Q: The target is a DUF1687 domain containing protein from leotiomyceta.

Target sequence: MFKRLFGEHGAKNVVTLFHKPSSQASTRVLTLLKQTHAQSAATATGDQASSHDAQSKAERADFELDVTEAPPTSDQLKNIMEYLGGASAASKVVTGASSEIDALRRLQADGNTFQRPLVVNWNSGRAVVGENESEILSLLKKSAESS

Starting minibinder: SMSVREQVEALKEILRTSPAEILAEARELGINREELERMIRELKRKVKPYVLERLRKGLRKVAPQEEVDRTIEELKEAFDRLMRNMEEVAEMLQ

Computed backbone of the complex, before any changes:
Amino acid sequence: MFKRLFGEHGAKNVVTLFHKPSSQASTRVLTLLKQTHAQSAATATGDQASSHDAQSKAERADFELDVTEAPPTSDQLKNIMEYLGGASAASKVVTGASSEIDALRRLQADGNTFQRPLVVNWNSGRAVVGENESEILSLLKKSAESS
Amino acid sequence: SMSVREQVEALKEILRTSPAEILAEARELGINREELERMIRELKRKVKPYVLERLRKGLRKVAPQEEVDRTIEELKEAFDRLMRNMEEVAEMLQ
Repeated sequence: MFKRLFGEHGAKNVVTLFHKPSSQASTRVLTLLKQTHAQSAATATGDQASSHDAQSKAERADFELDVTEAPPTSDQLKNIMEYLGGASAASKVVTGASSEIDALRRLQADGNTFQRPLVVNWNSGRAVVGENESEILSLLKKSAESS
Repeated sequence: SMSVREQVEALKEILRTSPAEILAEARELGINREELERMIRELKRKVKPYVLERLRKGLRKVAPQEEVDRTIEELKEAFDRLMRNMEEVAEMLQ
């Protein structure tokens, strides 16, 4: 049990962008993530002759990029708030929310209350609300050596 | 290499680990209460979310959305049961 559960989480990071296509800020974040993803794939193996299709190249990237326009599930929202500091993060993630339960109610009533862009690294348990490039690039790094 | 559906079934088997089995393994590995409590926190905060999101992405490619949602909910419940079993064992350790 222990070896199988805790040994596997050292694999490639899964990064989700909650995207809003109508937002220029969200589109800038999407572009940043796609560029960083493509650059990591190019530097990871790099030989010109060995792999030619986009699918094989994407699999060599340092992280998996997941882009969704759907609102988060209740479990995703709970985890995102936990990553951002717990219940006090509710207003950062869902406009006007005063608690986790209030955030869930508001999100259910109006999906536009969810703050986008929002980037999550599920492996490191980190999230960034907004378009801060430095924070997003920091989120993409593996936390390989933290104690 | 395992298919996504095979990965789901393998994970369900791991998540069925009983308190007695957890205790025995913890003692074999010399895992104390403090270490097990840290592992429970890591499981809740990082391992469970990561595994569920990786499998959600993989399942979307091979299954209808209703099956994806049901399977993820089943795995979430199984993770929660395992964490409760681990908490019970932590109470038994030094």

All structures and binding effects described here are computed predictions, not laboratory measurements.

In the first round, what comes of giving the binder aspartate in place of Glu42 and methionine in place of Glu53?

A: The pair ranks far worse than the start. The shorter Asp42 hardly reaches target Phe6. Met53 lies against target Val14 and Trp122 but loses the glutamate's hydrogen bond to Gln76. Either loss could matter.

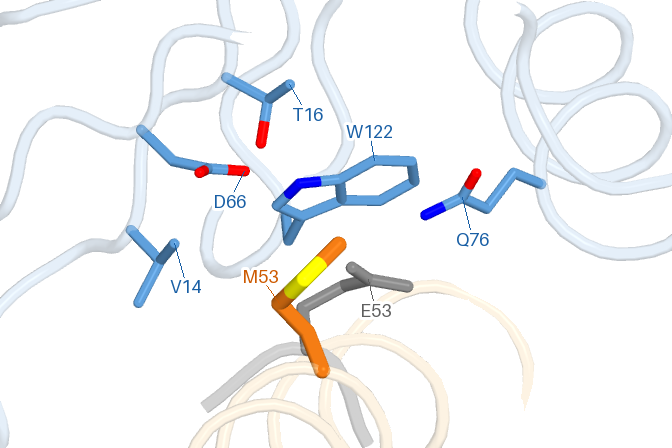
Methionine (orange) in place of Glu53 (gray), with target Val14, Gln76 and Trp122 (blue). These views use one predicted model apiece and draw its polar contacts as dashes; the text follows the consensus of the predictions, so the two can differ.

Q: What about isoleucine in place of Leu15, methionine in place of Arg56 and arginine in place of Lys76?

A: The calculation strongly disfavors them. Leu15 and Arg56 only graze the target, while Lys76 forms a salt bridge with target Asp75. The variant cannot be placed reliably, so contacts offer no explanation.

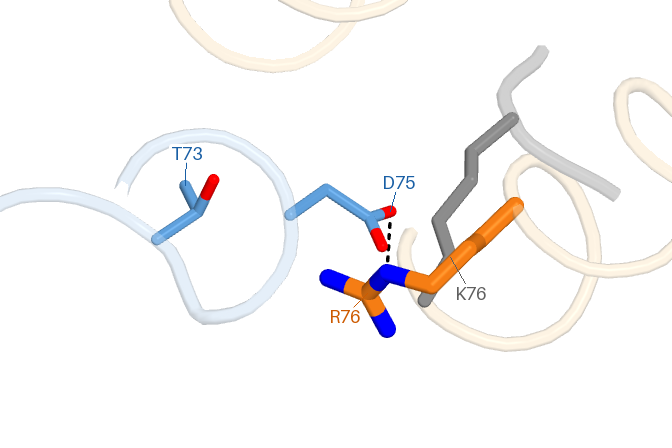
Arginine in place of Lys76, with target Thr73 and Asp75.

Q: And threonine in place of Glu25, with arginine in place of Lys46?

A: The ranking is about unchanged, so the start stays. Thr25 loses the hydrogen bonds to the backbone of target Met1 and Phe2, while Arg46 gains one to the backbone of target Asn123. These changes may offset each other.

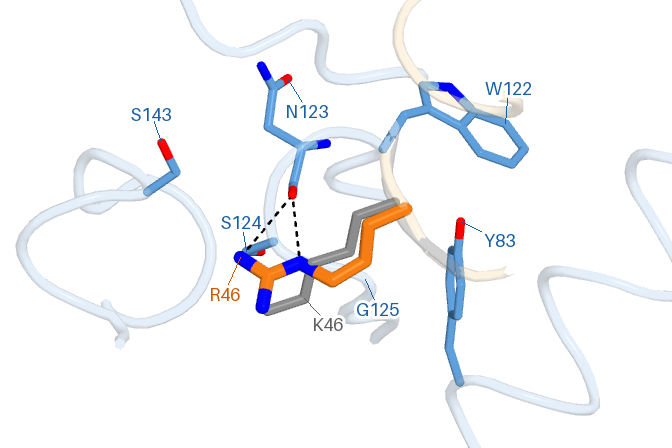
Arginine in place of Lys46, with target Asn123, Ser124 and Gly125.

Q: How do tryptophan in place of Leu11 and glutamine in place of Glu53 fare?

A: This variant is predicted to bind far worse. It adds bulk near target Leu5 and removes a charge beside target Gln76, but no dependable structure emerges to show which matters.

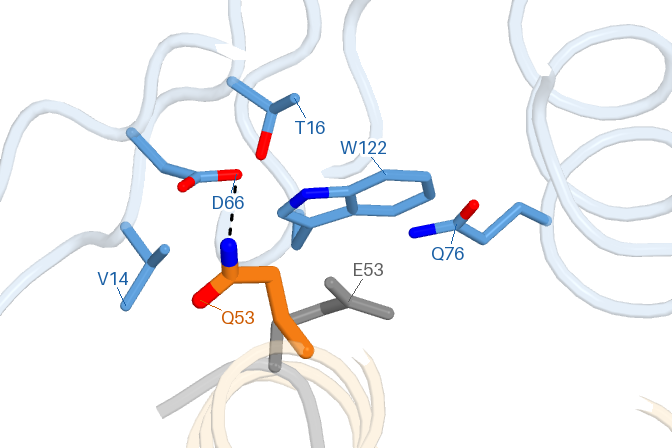
Glutamine in place of Glu53, with target Asp66, Gln76 and Trp122.

Q: What of threonine in place of Glu53 and asparagine in place of Arg56?

A: They rank far worse. Threonine may be too short to reach target Gln76, though the modelled complex is too uncertain to tell.

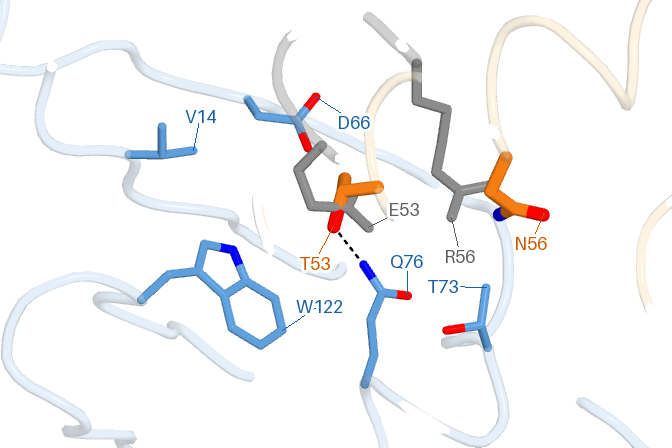
Threonine in place of Glu53 and asparagine in place of Arg56, with target Thr73 and Gln76.

Q: Suppose the binder has valine in place of Leu11, asparagine in place of Pro49 and asparagine in place of Lys76?

A: It ranks about level with the start and is not kept. Asn49 hydrogen bonds to target Asn79 and Tyr83, which proline's side chain cannot do. Asn76 trades the salt bridge with target Asp75 for a hydrogen bond, and Val11 makes no lasting contact.

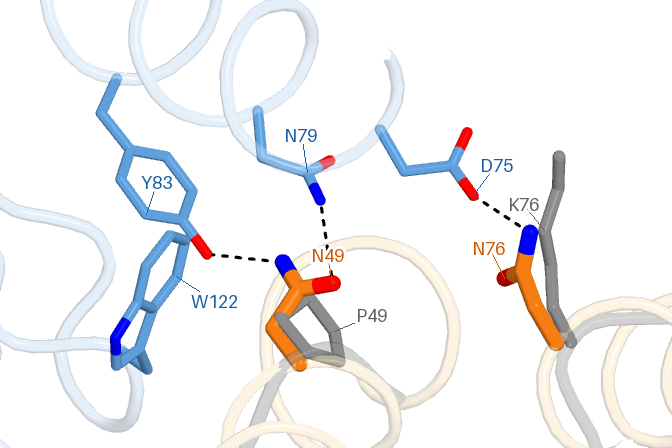
Asparagine in place of both Pro49 and Lys76, with target Asp75, Asn79 and Tyr83.

Q: What happens with asparagine in place of Val47 and phenylalanine in place of Pro49?

A: Predicted binding is far worse. Val47 rests against target Phe6 and His9, and Pro49 against target Asn79. A polar group may suit the first site poorly and a large ring may crowd the second, but there is no trustworthy arrangement to inspect.

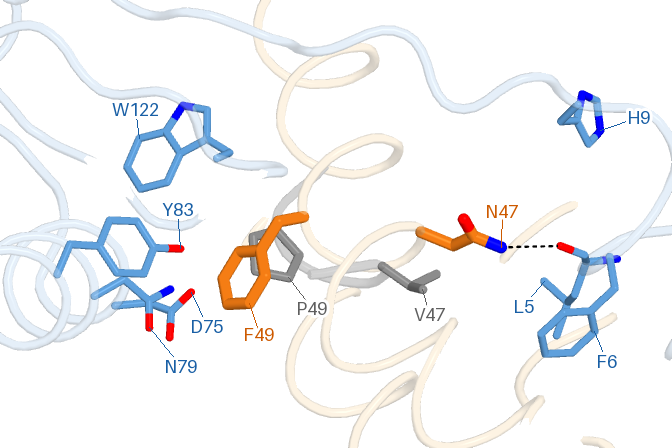
Phenylalanine in place of Pro49 and asparagine in place of Val47, with target Phe6, His9 and Asn79.

Q: And with phenylalanine in place of Met39 and glycine in place of Tyr50?

A: The calculation strongly favors this pair, making it the best design so far. Phe39 keeps methionine's contacts with target Phe2 and Phe6. Tyr50 lies against target His9, Val14, Trp122 and Asn123, whereas glycine makes little contact, and binder Glu53 now reaches Val14. Removing the ring may let the helix settle closer, although neither mutation is tested alone.

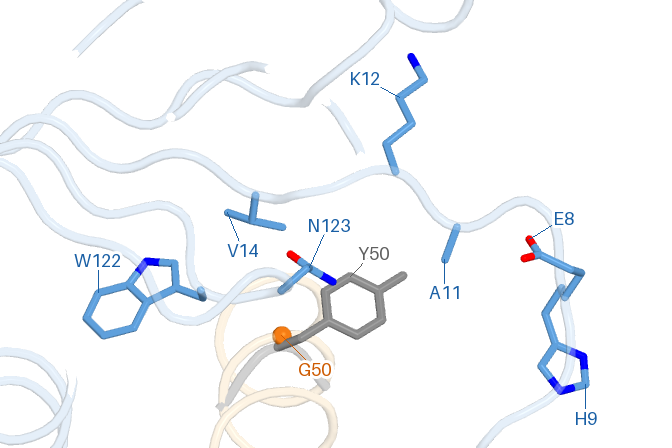
Glycine in place of Tyr50, with target His9, Val14, Trp122 and Asn123.

Q: Building on that pair, what about glutamate in place of Phe39, glutamine in place of Glu53 and phenylalanine in place of Leu82?

A: This round ranks far worse. The binder shifts, with Phe82 meeting target Phe2 and Phe6, and Gln53 adding a hydrogen bond to target Asp66. Glu39 leaves Phe6 and bonds to the backbone of target Met1 and Phe2. A charge probably fits this nonpolar patch badly.

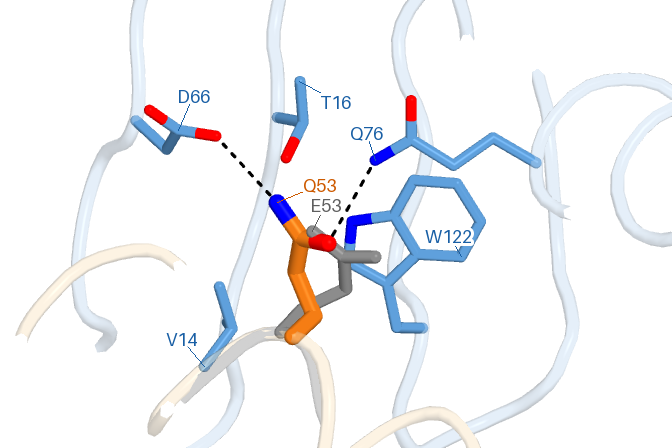
Glutamine in place of Glu53, with target Val14, Asp66 and Gln76.

Q: How about proline in place of Leu36, valine in place of Leu43 and isoleucine in place of Arg54?

A: They are heavily disfavored. Ile54 gains contact with target Val14, but Pro36 lets go of target Phe2 and Val43 scarcely reaches target Phe6. Proline may also distort the binder's third helix.

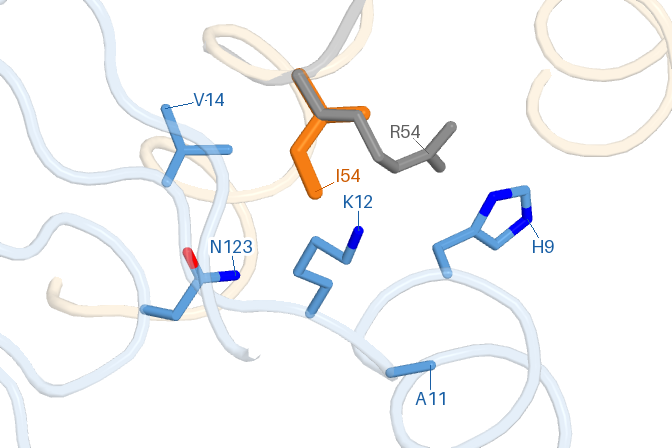
Isoleucine in place of Arg54, with target Ala11 and Val14.

Q: What follows from phenylalanine in place of Glu53, methionine in place of Glu73 and glutamate in place of Lys76?

A: Binding is predicted to be far worse. Phe53 meets target Glu64 and Asp66 instead of Val14, Gln76 and Trp122. Met73 removes a negative charge near target Asp75, but Glu76 puts another there at the cost of a salt bridge.

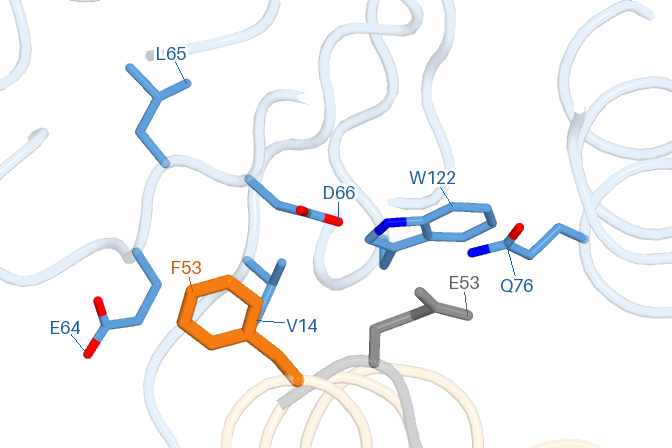
Phenylalanine in place of Glu53, with target Glu64, Asp66 and Gln76.

Q: And leucine in place of Ile31, with proline in place of Val47?

A: That ranks far worse. Leu31 still touches target Phe2, but Pro47 loses valine's contact with target Phe6. Lacking a backbone amide hydrogen, proline could also weaken the helix.

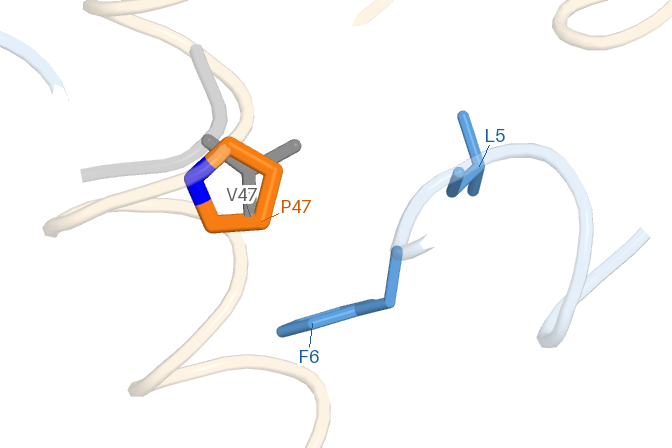
Proline in place of Val47, with target Leu5 and Phe6.

Q: Where do valine in place of Ile31 and methionine in place of Glu53 rank?

A: Worse than the best design so far. The smaller Val31 loses its hold on target Phe2. Met53 keeps target Val14 and Trp122 but lacks the hydrogen bond to Gln76, so both mutations may contribute.

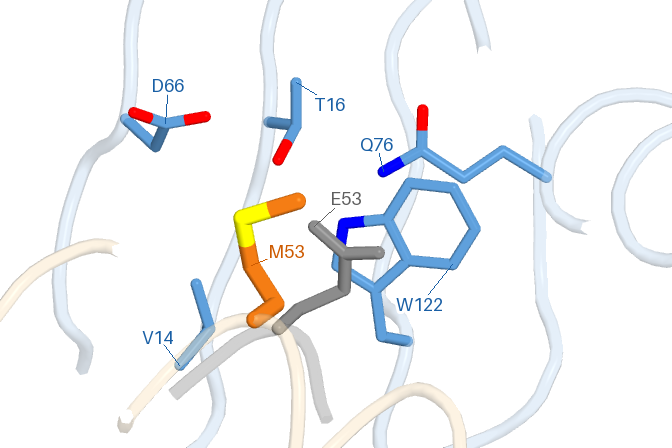
Methionine in place of Glu53, with target Val14, Gln76 and Trp122.

Q: What about tryptophan in place of Ile22, phenylalanine in place of Leu29 and tyrosine in place of Arg56?

A: The calculation strongly disfavors the set. Trp22 adds target Leu5 to its contacts with Met1 and Phe2, but Phe29 loses target Phe2 and Tyr56 finds no stable partner. Larger rings may disturb the fit around the target's first helix.

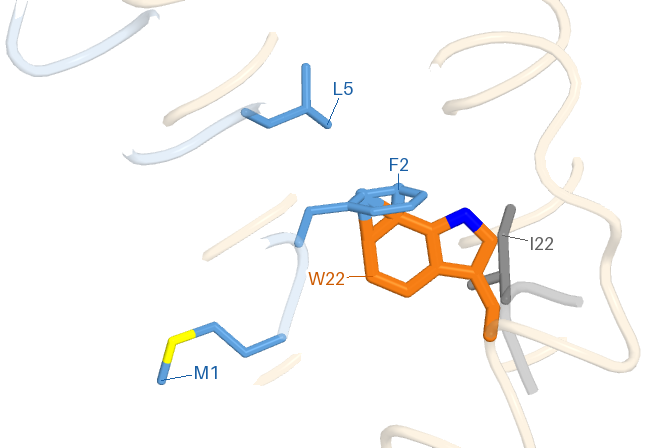
Tryptophan in place of Ile22, with target Met1, Phe2 and Leu5.

Q: How do methionine in place of Arg45, alanine in place of Glu53 and glycine in place of Leu82 compare?

A: They rank far worse. Met45 touches target Glu82 but loses arginine's salt bridge to it, along with hydrogen bonds to target Glu82, Tyr83 and Gly125. Ala53 gives up most of glutamate's contacts, and Gly82 may loosen the binder's fourth helix.

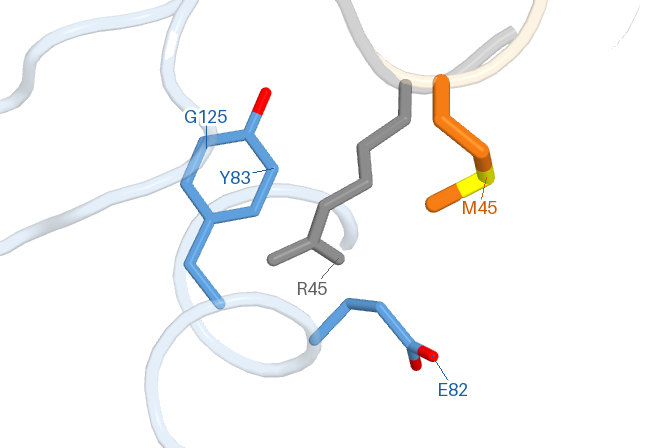
Methionine in place of Arg45, with target Glu82, Tyr83 and Gly125.

Q: What of methionine in place of Phe39, isoleucine in place of Lys57 and isoleucine in place of Lys76?

A: This variant ranks better and becomes the best design so far. The restored Met39 still touches target Phe2 and Phe6. Ile57 rests against target Glu64 and Asp66, where lysine makes little contact, and Ile76 stays against target Asp75 without the salt bridge. Close fit may matter more than charge here, but no single mutation can be credited.

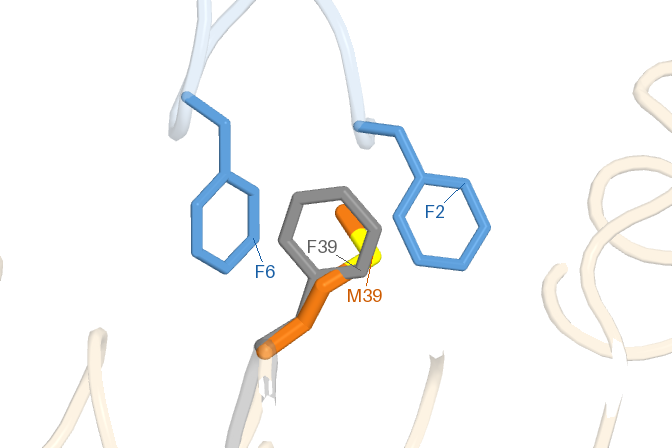
Methionine in place of Phe39, with target Phe2 and Phe6.

Q: From that design, what comes of glycine in place of Arg45 and arginine in place of Glu53?

A: It is predicted to bind far worse. Glycine removes the side chain that pairs with target Glu82, and arginine reverses the charge beside target Gln76. The binder's placement is unreliable, so these remain only possible causes.

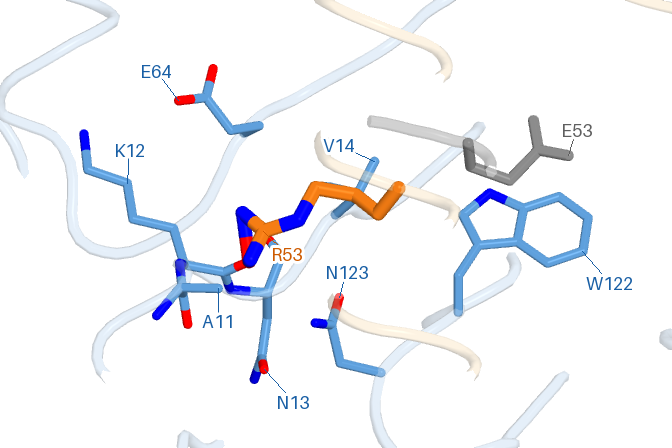
Arginine in place of Glu53, with target Val14, Glu64 and Trp122.

Q: And valine in place of Leu15, isoleucine in place of Ala26 and tyrosine in place of Glu53?

A: The combination is strongly disfavored. Tyr53 touches more of the target, hydrogen bonding to its Thr16 and Asp66, but no longer bonds to its Gln76. Val15 makes no lasting contact. Ile26 stays on target Phe2 while binder Ile31 loses it, perhaps through crowding.

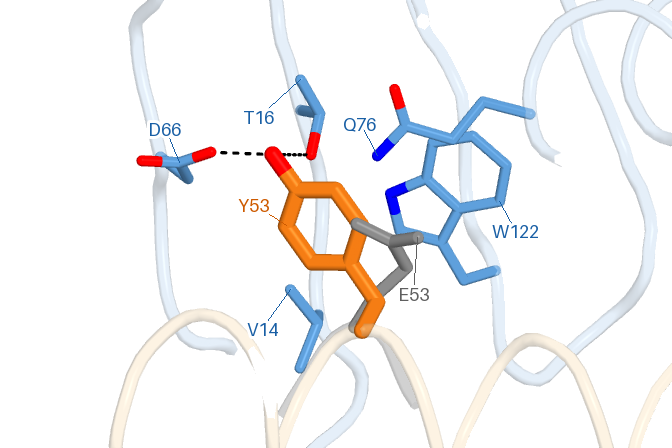
Tyrosine in place of Glu53, with target Thr16, Asp66 and Gln76.

Q: Which design is best overall?

A: The one with glycine in place of Tyr50, isoleucine in place of Lys57 and isoleucine in place of Lys76. It ranks far better than the start, and its interface is predicted with confidence.

Final sequence: SMSVREQVEALKEILRTSPAEILAEARELGINREELERMIRELKRKVKPGVLERLRIGLRKVAPQEEVDRTIEELIEAFDRLMRNMEEVAEMLQ

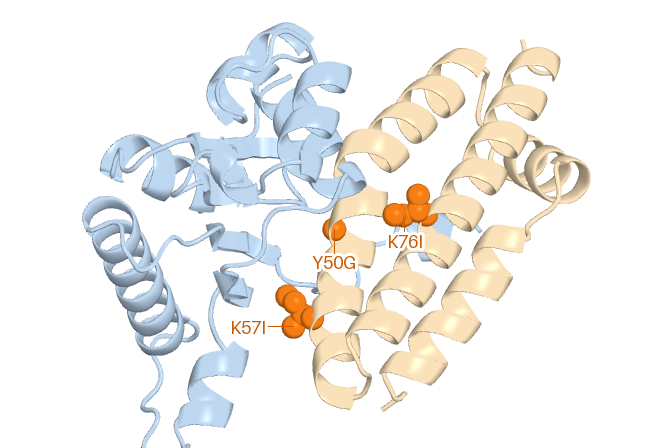
The whole final complex, with the target pale blue, the binder pale orange and side chains that differ from the start as orange spheres.

Q: What does this target want from a binder?

A: The predictions favor a largely nonpolar cradle for target Met1, Phe2, Leu5 and Phe6, built from binder Ile14, Ile22, Leu29, Ile31, Leu36, Leu43, Val47 and Met86, with methionine or phenylalanine at 39.

Along the binder's third helix, they favor Arg45 facing target Glu82, and Glu53 lying on target Val14 and Trp122 while hydrogen bonding to Gln76. Every variant replacing Glu53 ranks worse, though each carries other mutations too. The best design also has tiny glycine at 50, isoleucines at 57 and 76 against acidic target residues, and a salt bridge from Arg60 to target Asp66.

Judging from combined mutations, the predictions argue against proline at binder positions 36 and 47, a negative charge at 39 or 76, losing Arg45, and large rings at 22 and 29.